The target is a histidine kinase from Mesoterricola sediminis, possibly a single domain of it.

Target sequence: MHDLANVLAGVQGVADLTPEGAPLSPRNRARLEAVLAEGQALLGRARHLAMGTLPEGAAEPGEDWRARLAGELRPMALLYRAPVEVEALPGPGPDTWPGDLLRSFARSAARQLLPYAREGLRIQTRAAEGAWELRFTPAPTLPEALQPAGEVRAGQPLDINARWTQRVAGALGLTLVQDGEGLTCRIPRP

Starting minibinder: MPLSLNLIVLGSDALFLRTADDLAEARRVGRRIVRRHGRPVIVRVYDRADDDSNEALDVFEVDPD

Here is the predicted structure of the unmutated complex.
């Protein structure tokens, strides 16, 4: 219920910014497309949650994986008016990344952190020994969806996006470390 | 100065697009959304005339009381 209302609020917001009697500007058209893309992604997550399924995907070269993540974050960056950068850090492990599941987590975490990012969000990727590492900067707080369930605001059910983030984080077996400047998540490699 | 606001309800990803005439009104808009949702709201403030810029004039959080 709340999640549908949130999508509708985004649509109404674009309409409210459009001057009365004016055609939809190219920028406002892009904002509407971004809202609709986020709504379609929400429905996909809801379907996965209802069916107990997870997205699957083949491993990808790191360059392709990062480029796809950046492309998938572009509508959100446009809508929030906050740039997002995805970059590689050197690491000892092979630069081959798991496909859709880890990228879905990265998108969800970025969505939770982007509002805090005055000058934009940086996502650094590192193929470490035995693990993939993602570092999000800035991360002044731990996103609510990534906190232990007993630390979520009492009495409030998680929305679909928060439930999805927890579901995917659990499936990945990831760990999180926050250090006042950034959030590092470490995903064990099989 | 005419402002454009992106207001984000934390924990739910709800985004509201609004306008304001000054920062005082922007804070009032933020408080209204906080009262409705019972959750903190991040307010990202932009120059309404500069629709192409990602440079926020201000970014602040409004919390429930």
């Amino acid at each position: 219920m709340h999640d549908l209302a949130n999508v509708l609020a985004g649509v109404q917001g674009v309409a409210d910014l459009t001057p009365e009697g004016a055609p939809l500007s190219p920028r406002n058209r892009a904002r509407l497309e971004a809202v609709l893309a986020e709504g379609q992604a929400l429905l996909g997550r809801a379907r996965h949650l209802a069916m107990g399924t997870l997205p699957e995907g083949a491993a990808e070269p790191g360059e392709d994986w990062r480029a796809r993540l950046a492309g998938e974050l572009r509508p959100m960056a446009l809508l929030y008016r906050a740039p997002v950068e995805v970059e590689a850090l050197p690491g000892p492990g092979p630069d081959t990344w798991p496909g859709d599941l880890l990228r879905s987590f990265a998108r969800s975490a970025a969505r939770q952190l982007l509002p805090y990012a005055r000058e934009g969000l940086r996502i650094q990727t590192r193929a470490a020994e035995g693990a993939w590492e993602l570092r999000f900067t800035p991360a002044p707080t731990l996103p609510e969806a990534l906190q232990p369930a007993g630390e979520v605001r009492a009495g409030q059910p998680l929305d679909i996006n928060a439930r999805w983030t927890q579901r995917v984080a659990g499936a990945l077996g990831l760990t999180l470390v926050q250090d006042g400047e950034g959030l590092t998540c470490r995903i064990p490699r099989p | 100065m005419p402002l454009s606001l992106n207001l984000i309800v934390l924990g739910s990803d709800a985004l509201f697009l609004r306008t304001a005439d000054d920062l005082a009104e922007a804070r009032r808009v933020g408080r209204r959304i906080v009262r409705r949702h019972g959750r903190p709201v991040i307010v990202r403030v932009y120059d309404r005339a500069d629709d192409d810029s990602n440079e926020a004039l201000d970014v602040f959080e409004v919390d429930p009381d």

Every structure and every effect on binding described here comes from computation rather than experiment.

The first mutant has valine in place of Leu15 and threonine in place of Asn54. In the starting binder, Leu15 rests against target Leu79, and Asn54 against target Arg81 and Pro83. The pair is predicted to improve binding greatly and becomes the parent. Val15 touches target Tyr80 as well as Leu79, Thr54 keeps the old contacts, and binder Ala56 gains a backbone hydrogen bond to target Arg118. The compact, branched side chains may seat the binder better, though their contributions cannot be separated.

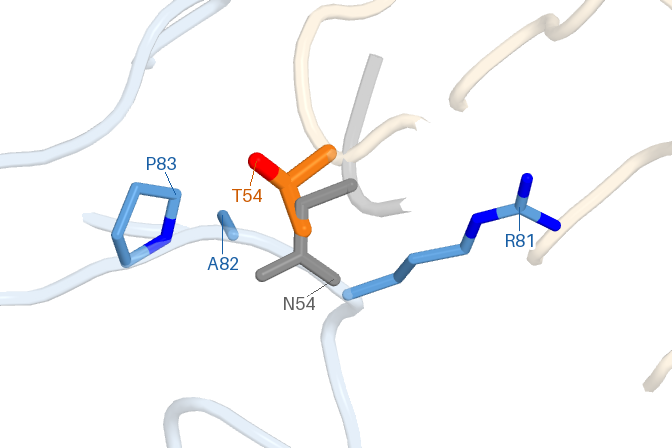
Threonine replaces Asn54 near target Arg81 and Pro83, with the old side chain gray, the new one orange and target residues blue. The close-ups each come from a single predicted structure, whose polar contacts are dashed; a bond that most other predictions lack is treated as absent in the text.

Next comes leucine in place of Ile42, a strand residue lying against target Pro115 and Tyr116. The predicted effect is strongly negative, and the parent stays. No reliable bound arrangement emerges. Since the two residues are isomers, shape probably matters here, and isoleucine's branch near the backbone also suits a strand.

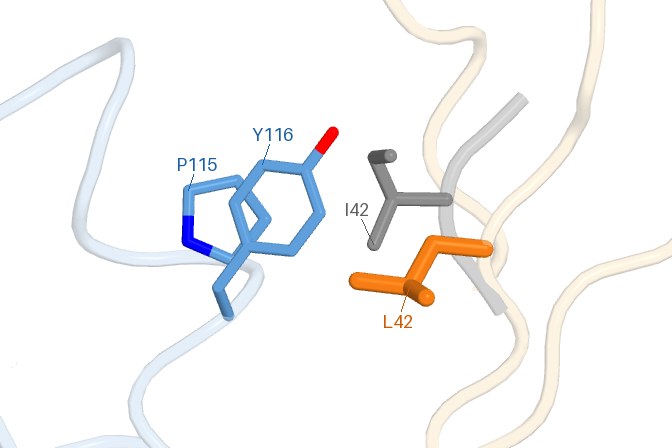
Leucine replaces Ile42 beside target Pro115 and Tyr116.

Alanine is then tried in place of Gly11, a loop residue that just grazes target Asp159 and Asn161. This is predicted to impair binding severely and is dropped. The complex cannot be modelled with confidence. The loop may need a backbone conformation that glycine adopts easily, or may lack room for a methyl group.

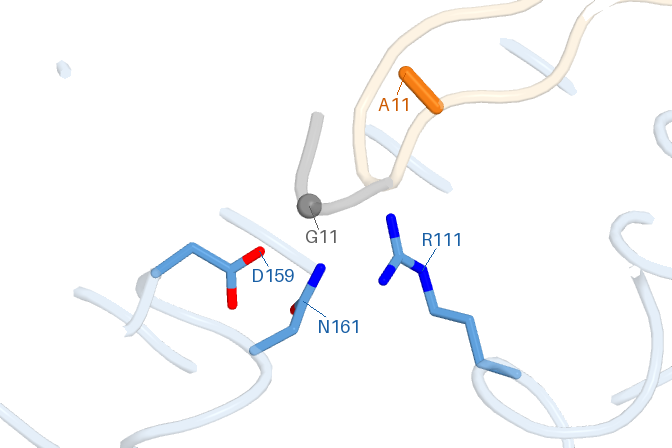
Alanine replaces Gly11 near target Asp159 and Asn161, with the mutant laid onto the parent's pose.

The following mutant carries tyrosine in place of Val59, which sits against target Tyr116 and Arg118. It is predicted to diminish binding sharply, so valine stays. Tyr59 still touches Arg118 and forms a hydrogen bond to the backbone of target Pro115, but loses Tyr116. The large ring may force a poorer fit that the new bond cannot offset.

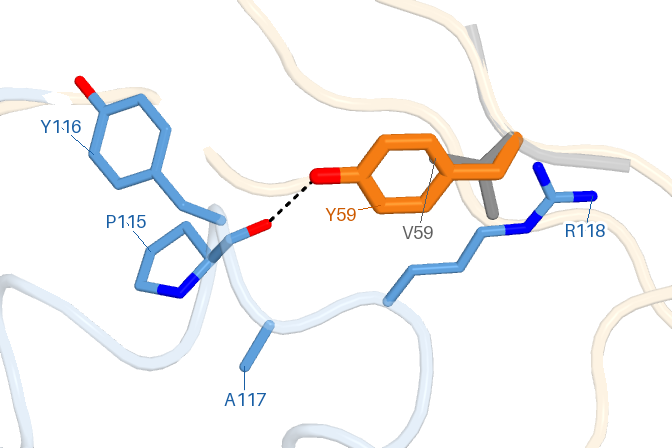
Tyrosine replaces Val59 near target Pro115, Tyr116 and Arg118, with the parent laid onto the new pose.

Threonine goes in place of Glu55, a loop residue pressed against the similarly charged Glu119 of the target. The substitution is predicted to boost binding and is carried forward. Thr55 only brushes target Arg118 and Glu119, so the likely benefit is relief of charge repulsion.

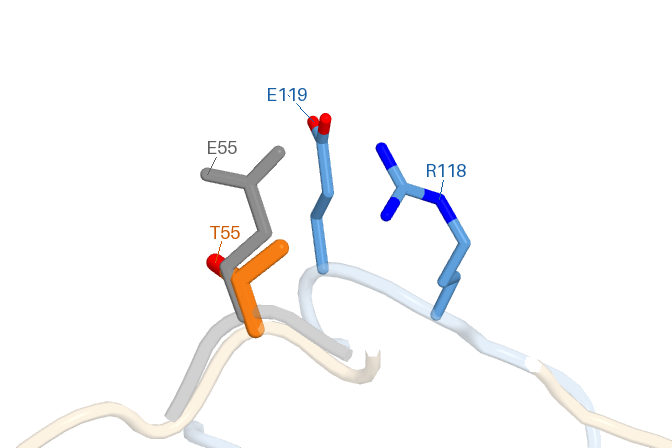
Threonine replaces Glu55 near target Arg118 and Glu119.

One mutant combines tryptophan in place of Val15, isoleucine in place of Tyr46, glutamine in place of Ser53 and lysine in place of Thr55. Val15 contacts target Leu79 and Tyr80; Tyr46 lies against target Arg81 and hydrogen-bonds to the backbone there and at Tyr80. The backbone of Ser53 also bonds to Arg81, while Thr55 makes little contact. The predicted effect is heavily negative, and the set is discarded. No dependable pose results. Crowding by tryptophan is plausible, but any of the substitutions could be responsible.

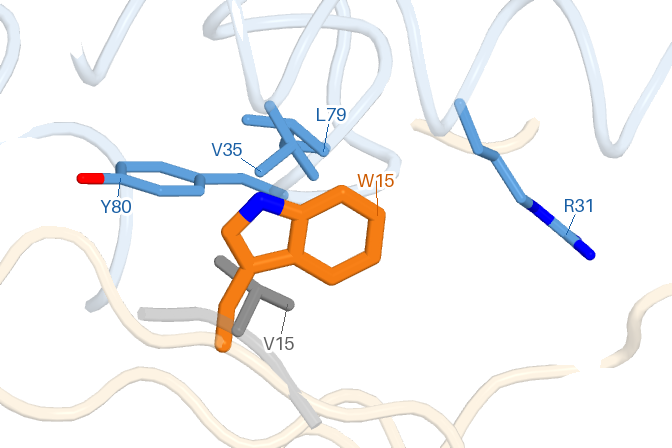
Tryptophan replaces Val15 near target Leu79 and Tyr80, with the mutant laid onto the parent's pose.

Proline in place of binder Leu17 is paired with tyrosine in place of Asp63. The leucine grazes target Arg31, and the aspartate has no lasting target contact. Predicted binding is essentially unchanged, and the parent is retained. Pro17 settles against the target's own Leu17, while Tyr63 finds no steady partner. Both positions appear tolerant, although proline usually disrupts strands.

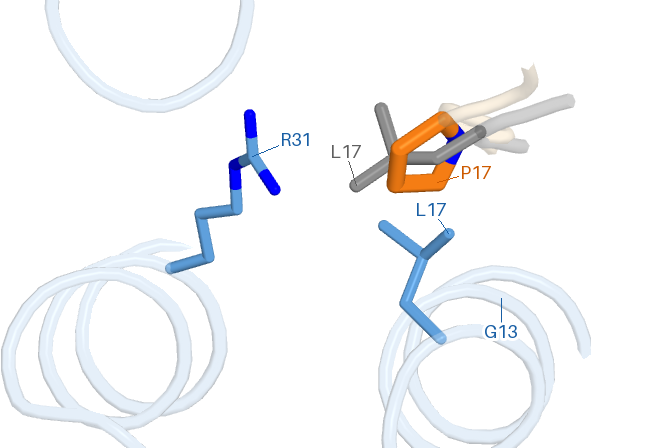
Proline replaces binder Leu17 near target Gly13, Leu17 and Arg31.

The next mutant has glutamate in place of Thr19, phenylalanine in place of Tyr46, and aspartate in place of both Thr54 and Thr55. Tyr46 and Thr54 touch target Arg81, Thr55 skims target Arg118 and Glu119, and Thr19 has no steady contact. Together they are predicted to impair binding, and none is kept. Asp54 gains salt bridges to target Arg27 and Arg81, and Glu19 scarcely reaches target Leu17. Phe46 stays against Arg81 but lacks the hydroxyl for tyrosine's hydrogen bonds. That loss, or the return of negative charge near Glu119, may outweigh the salt bridges.

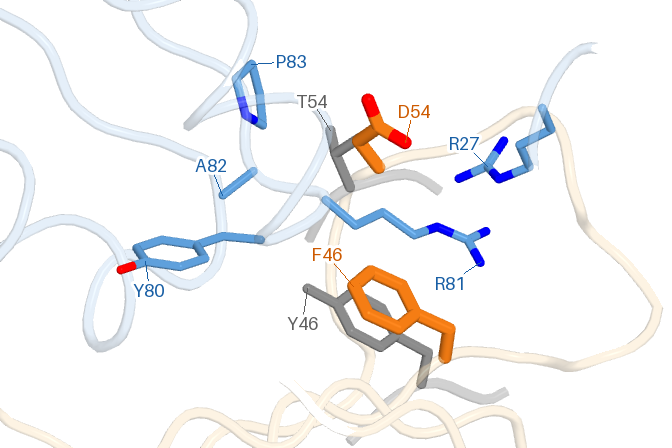
Aspartate replaces Thr54 and phenylalanine replaces Tyr46 near target Arg27, Tyr80, Arg81 and Pro83.

Lysine in place of Ser53 comes with leucine in place of Ala56. These small loop residues use their backbones to hydrogen-bond to target Arg81 and Arg118, respectively. The pair is predicted to diminish binding greatly and is set aside. The binder has no well-defined placement. Lysine may be repelled by the arginines, or the larger side chains may disturb the loop's close approach.

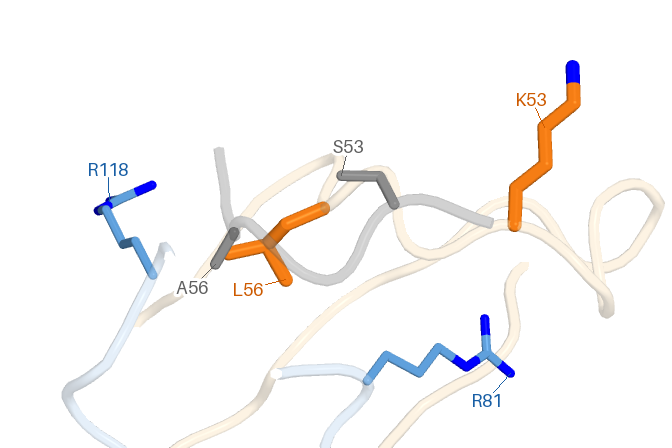
Lysine replaces Ser53 and leucine replaces Ala56 near target Arg81 and Arg118.

Glycine is tested in place of Ser12, a loop residue in faint contact with target Asn161. The predicted effect is strongly negative, so the parent stands. The Gly12 backbone bonds to target Asn6, while binder Asn6 loses contact with target Arg81, and binder Val59 with target Tyr116. In this sequence context, added flexibility may let the binder shift unfavorably.

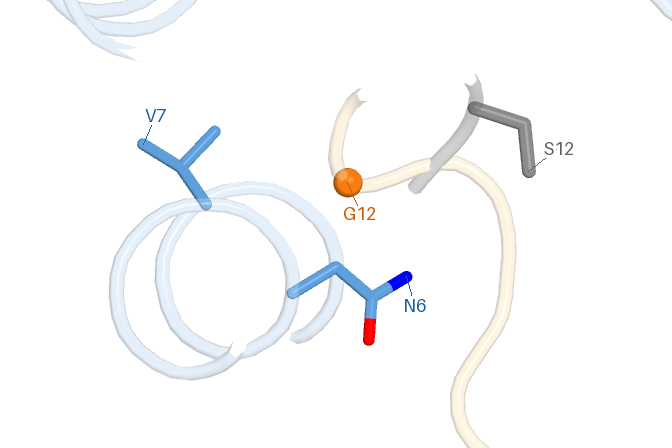
Glycine replaces Ser12 near target Asn6 and Val7, with the parent laid onto the new pose.

Another mutant puts proline in place of Glu61, a strand residue hydrogen-bonded to target Tyr116. It is predicted to impair binding severely and is not adopted. No trustworthy pose is found. Proline removes both the carboxylate and the backbone amide hydrogen, so the interface bond and the strand itself may suffer.

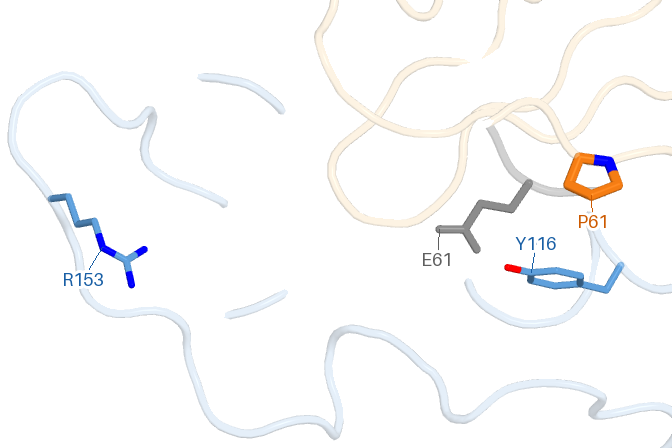
Proline replaces Glu61 near target Tyr116 and Arg153.

Valine in place of Arg44 is combined with isoleucine in place of Val59. Arg44 hydrogen-bonds to the target backbone at Tyr80, Leu114, Pro115, Ala117 and Arg118, and Val59 touches target Tyr116 and Arg118. A large negative effect is predicted, and the parent remains. The modelled placement becomes uncertain. Loss of the arginine's network is the likelier cause, since valine's side chain cannot donate hydrogen bonds, but extra bulk at position 59 may contribute.

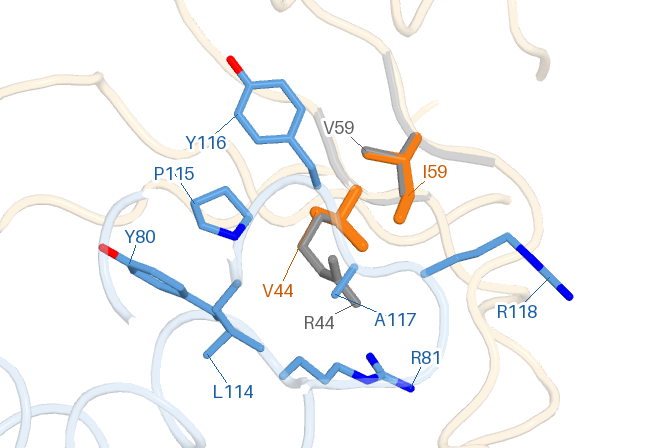
Valine replaces Arg44 and isoleucine replaces Val59 near target Tyr80 and Leu114 through Arg118, with the mutant laid onto the parent's pose.

A further mutant has phenylalanine in place of Asp13, aspartate in place of Gly38, arginine in place of Thr55 and leucine in place of Glu61. Asp13 forms salt bridges with target Arg45 and Arg111, despite lying near target Glu38. Glu61 bonds to target Tyr116, while Gly38 and Thr55 make little or no contact. The combination is predicted to diminish binding drastically and is dropped. It yields no credible complex, perhaps because hydrophobic residues cannot replace the polar interactions at positions 13 and 61.

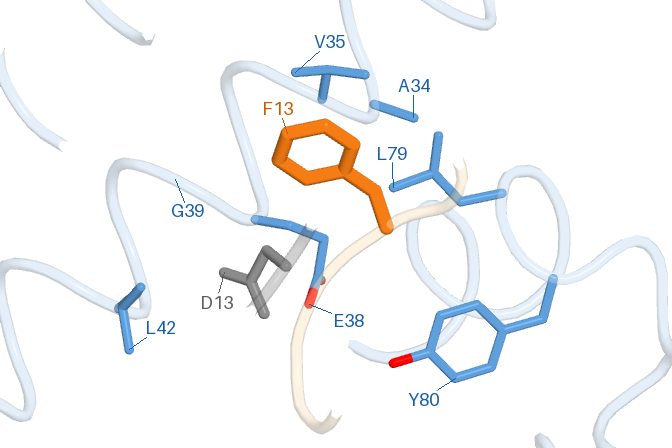
Phenylalanine replaces Asp13 near target Glu38, Leu42 and Tyr80, with the mutant laid onto the parent's pose.

Glutamine in place of Leu10 and glycine in place of Ser12 are joined by phenylalanine in place of both Leu17 and Tyr46. The first three lightly touch target Tyr116, Asn161 and Arg31, respectively, while Tyr46 contacts target Tyr80 and Arg81. This mutant is predicted to improve binding and becomes the parent. Gln10 hydrogen-bonds to Tyr116, and the Gly12 backbone to Tyr80. Phe17 lies against Arg31 and Phe46 against Arg81, plausibly because aromatic faces suit arginine side chains. No substitution can take individual credit. Gly12 was unfavorable alone, so its effect may depend on its companions.

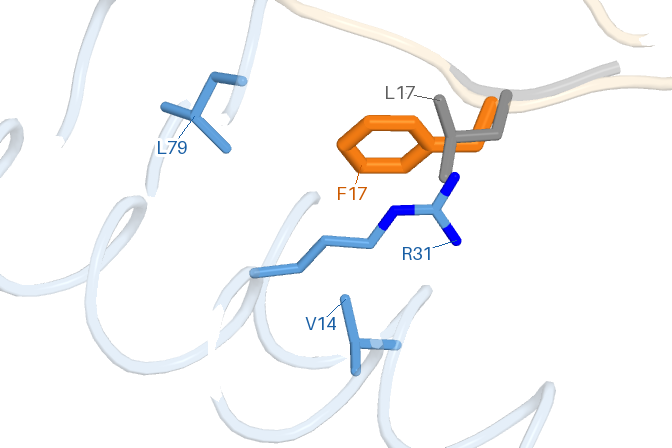
Phenylalanine replaces binder Leu17 near target Val14, Arg31 and Leu79.

Tryptophan in place of Val15 returns, with tyrosine in place of both Asp50 and Asp51 and glutamate in place of Ala56. Val15 rests on target Leu79 and Tyr80, and Asp51 forms a salt bridge with target Arg27. The backbones of Asp50 and Ala56 bond to target Arg81 and Arg118, respectively. The predicted effect is strongly negative, and the parent is kept. No convincing pose remains. Added bulk and the loss of acidic partners for the target's arginines are both possible causes.

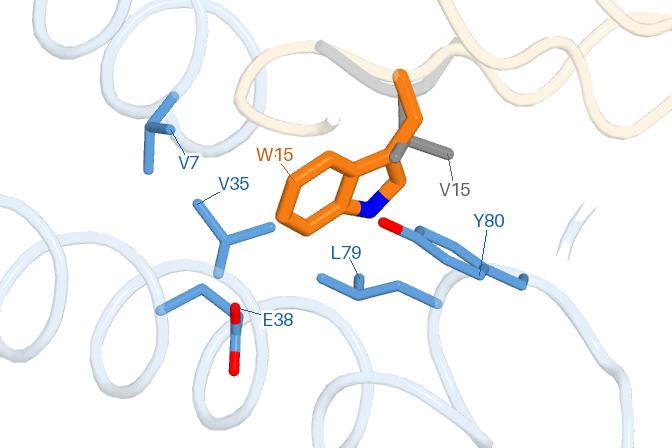
Tryptophan replaces Val15 near target Val35, Leu79 and Tyr80, with the mutant laid onto the parent's pose.

The best design overall carries Gln10, Gly12, Val15, Phe17, Phe46, Thr54 and Thr55. It is predicted to bind far better than the starting binder, through a confidently modelled interface.

Final sequence: MPLSLNLIVQGGDAVFFRTADDLAEARRVGRRIVRRHGRPVIVRVFDRADDDSTTALDVFEVDPD

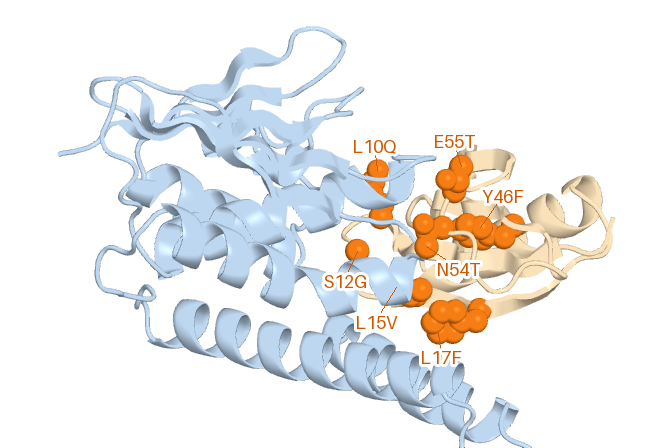
The final complex shows the target in pale blue, the binder in pale orange and the side chains changed from the start as orange spheres.

The predictions favor a binder that covers target Leu79, Tyr80, Pro115 and Tyr116 with closely fitting aliphatic side chains: Ile8, Val15, Ile42 and Val59. Between these two target segments, binder Arg44 donates hydrogen bonds to the target backbone, while Gln10 and Glu61 offer polar partners to target Tyr116. The target's arginines are met by acidic residues at binder positions 13 and 51, aromatic rings at 17 and 46, and backbone hydrogen bonds from 50, 53 and 56. Much of this rests on modelled contacts and combined substitutions.

The single substitutions give firmer guidance. They favor glycine at binder position 11 and neutral threonine over glutamate at 55, beside target Glu119. They argue against leucine at 42, tyrosine at 59, proline at 61, and glycine at 12 introduced alone. More tentatively, the predictions discourage tryptophan at 15, larger side chains at 53 and 56, and replacing Asp13 or Arg44 with hydrophobic residues.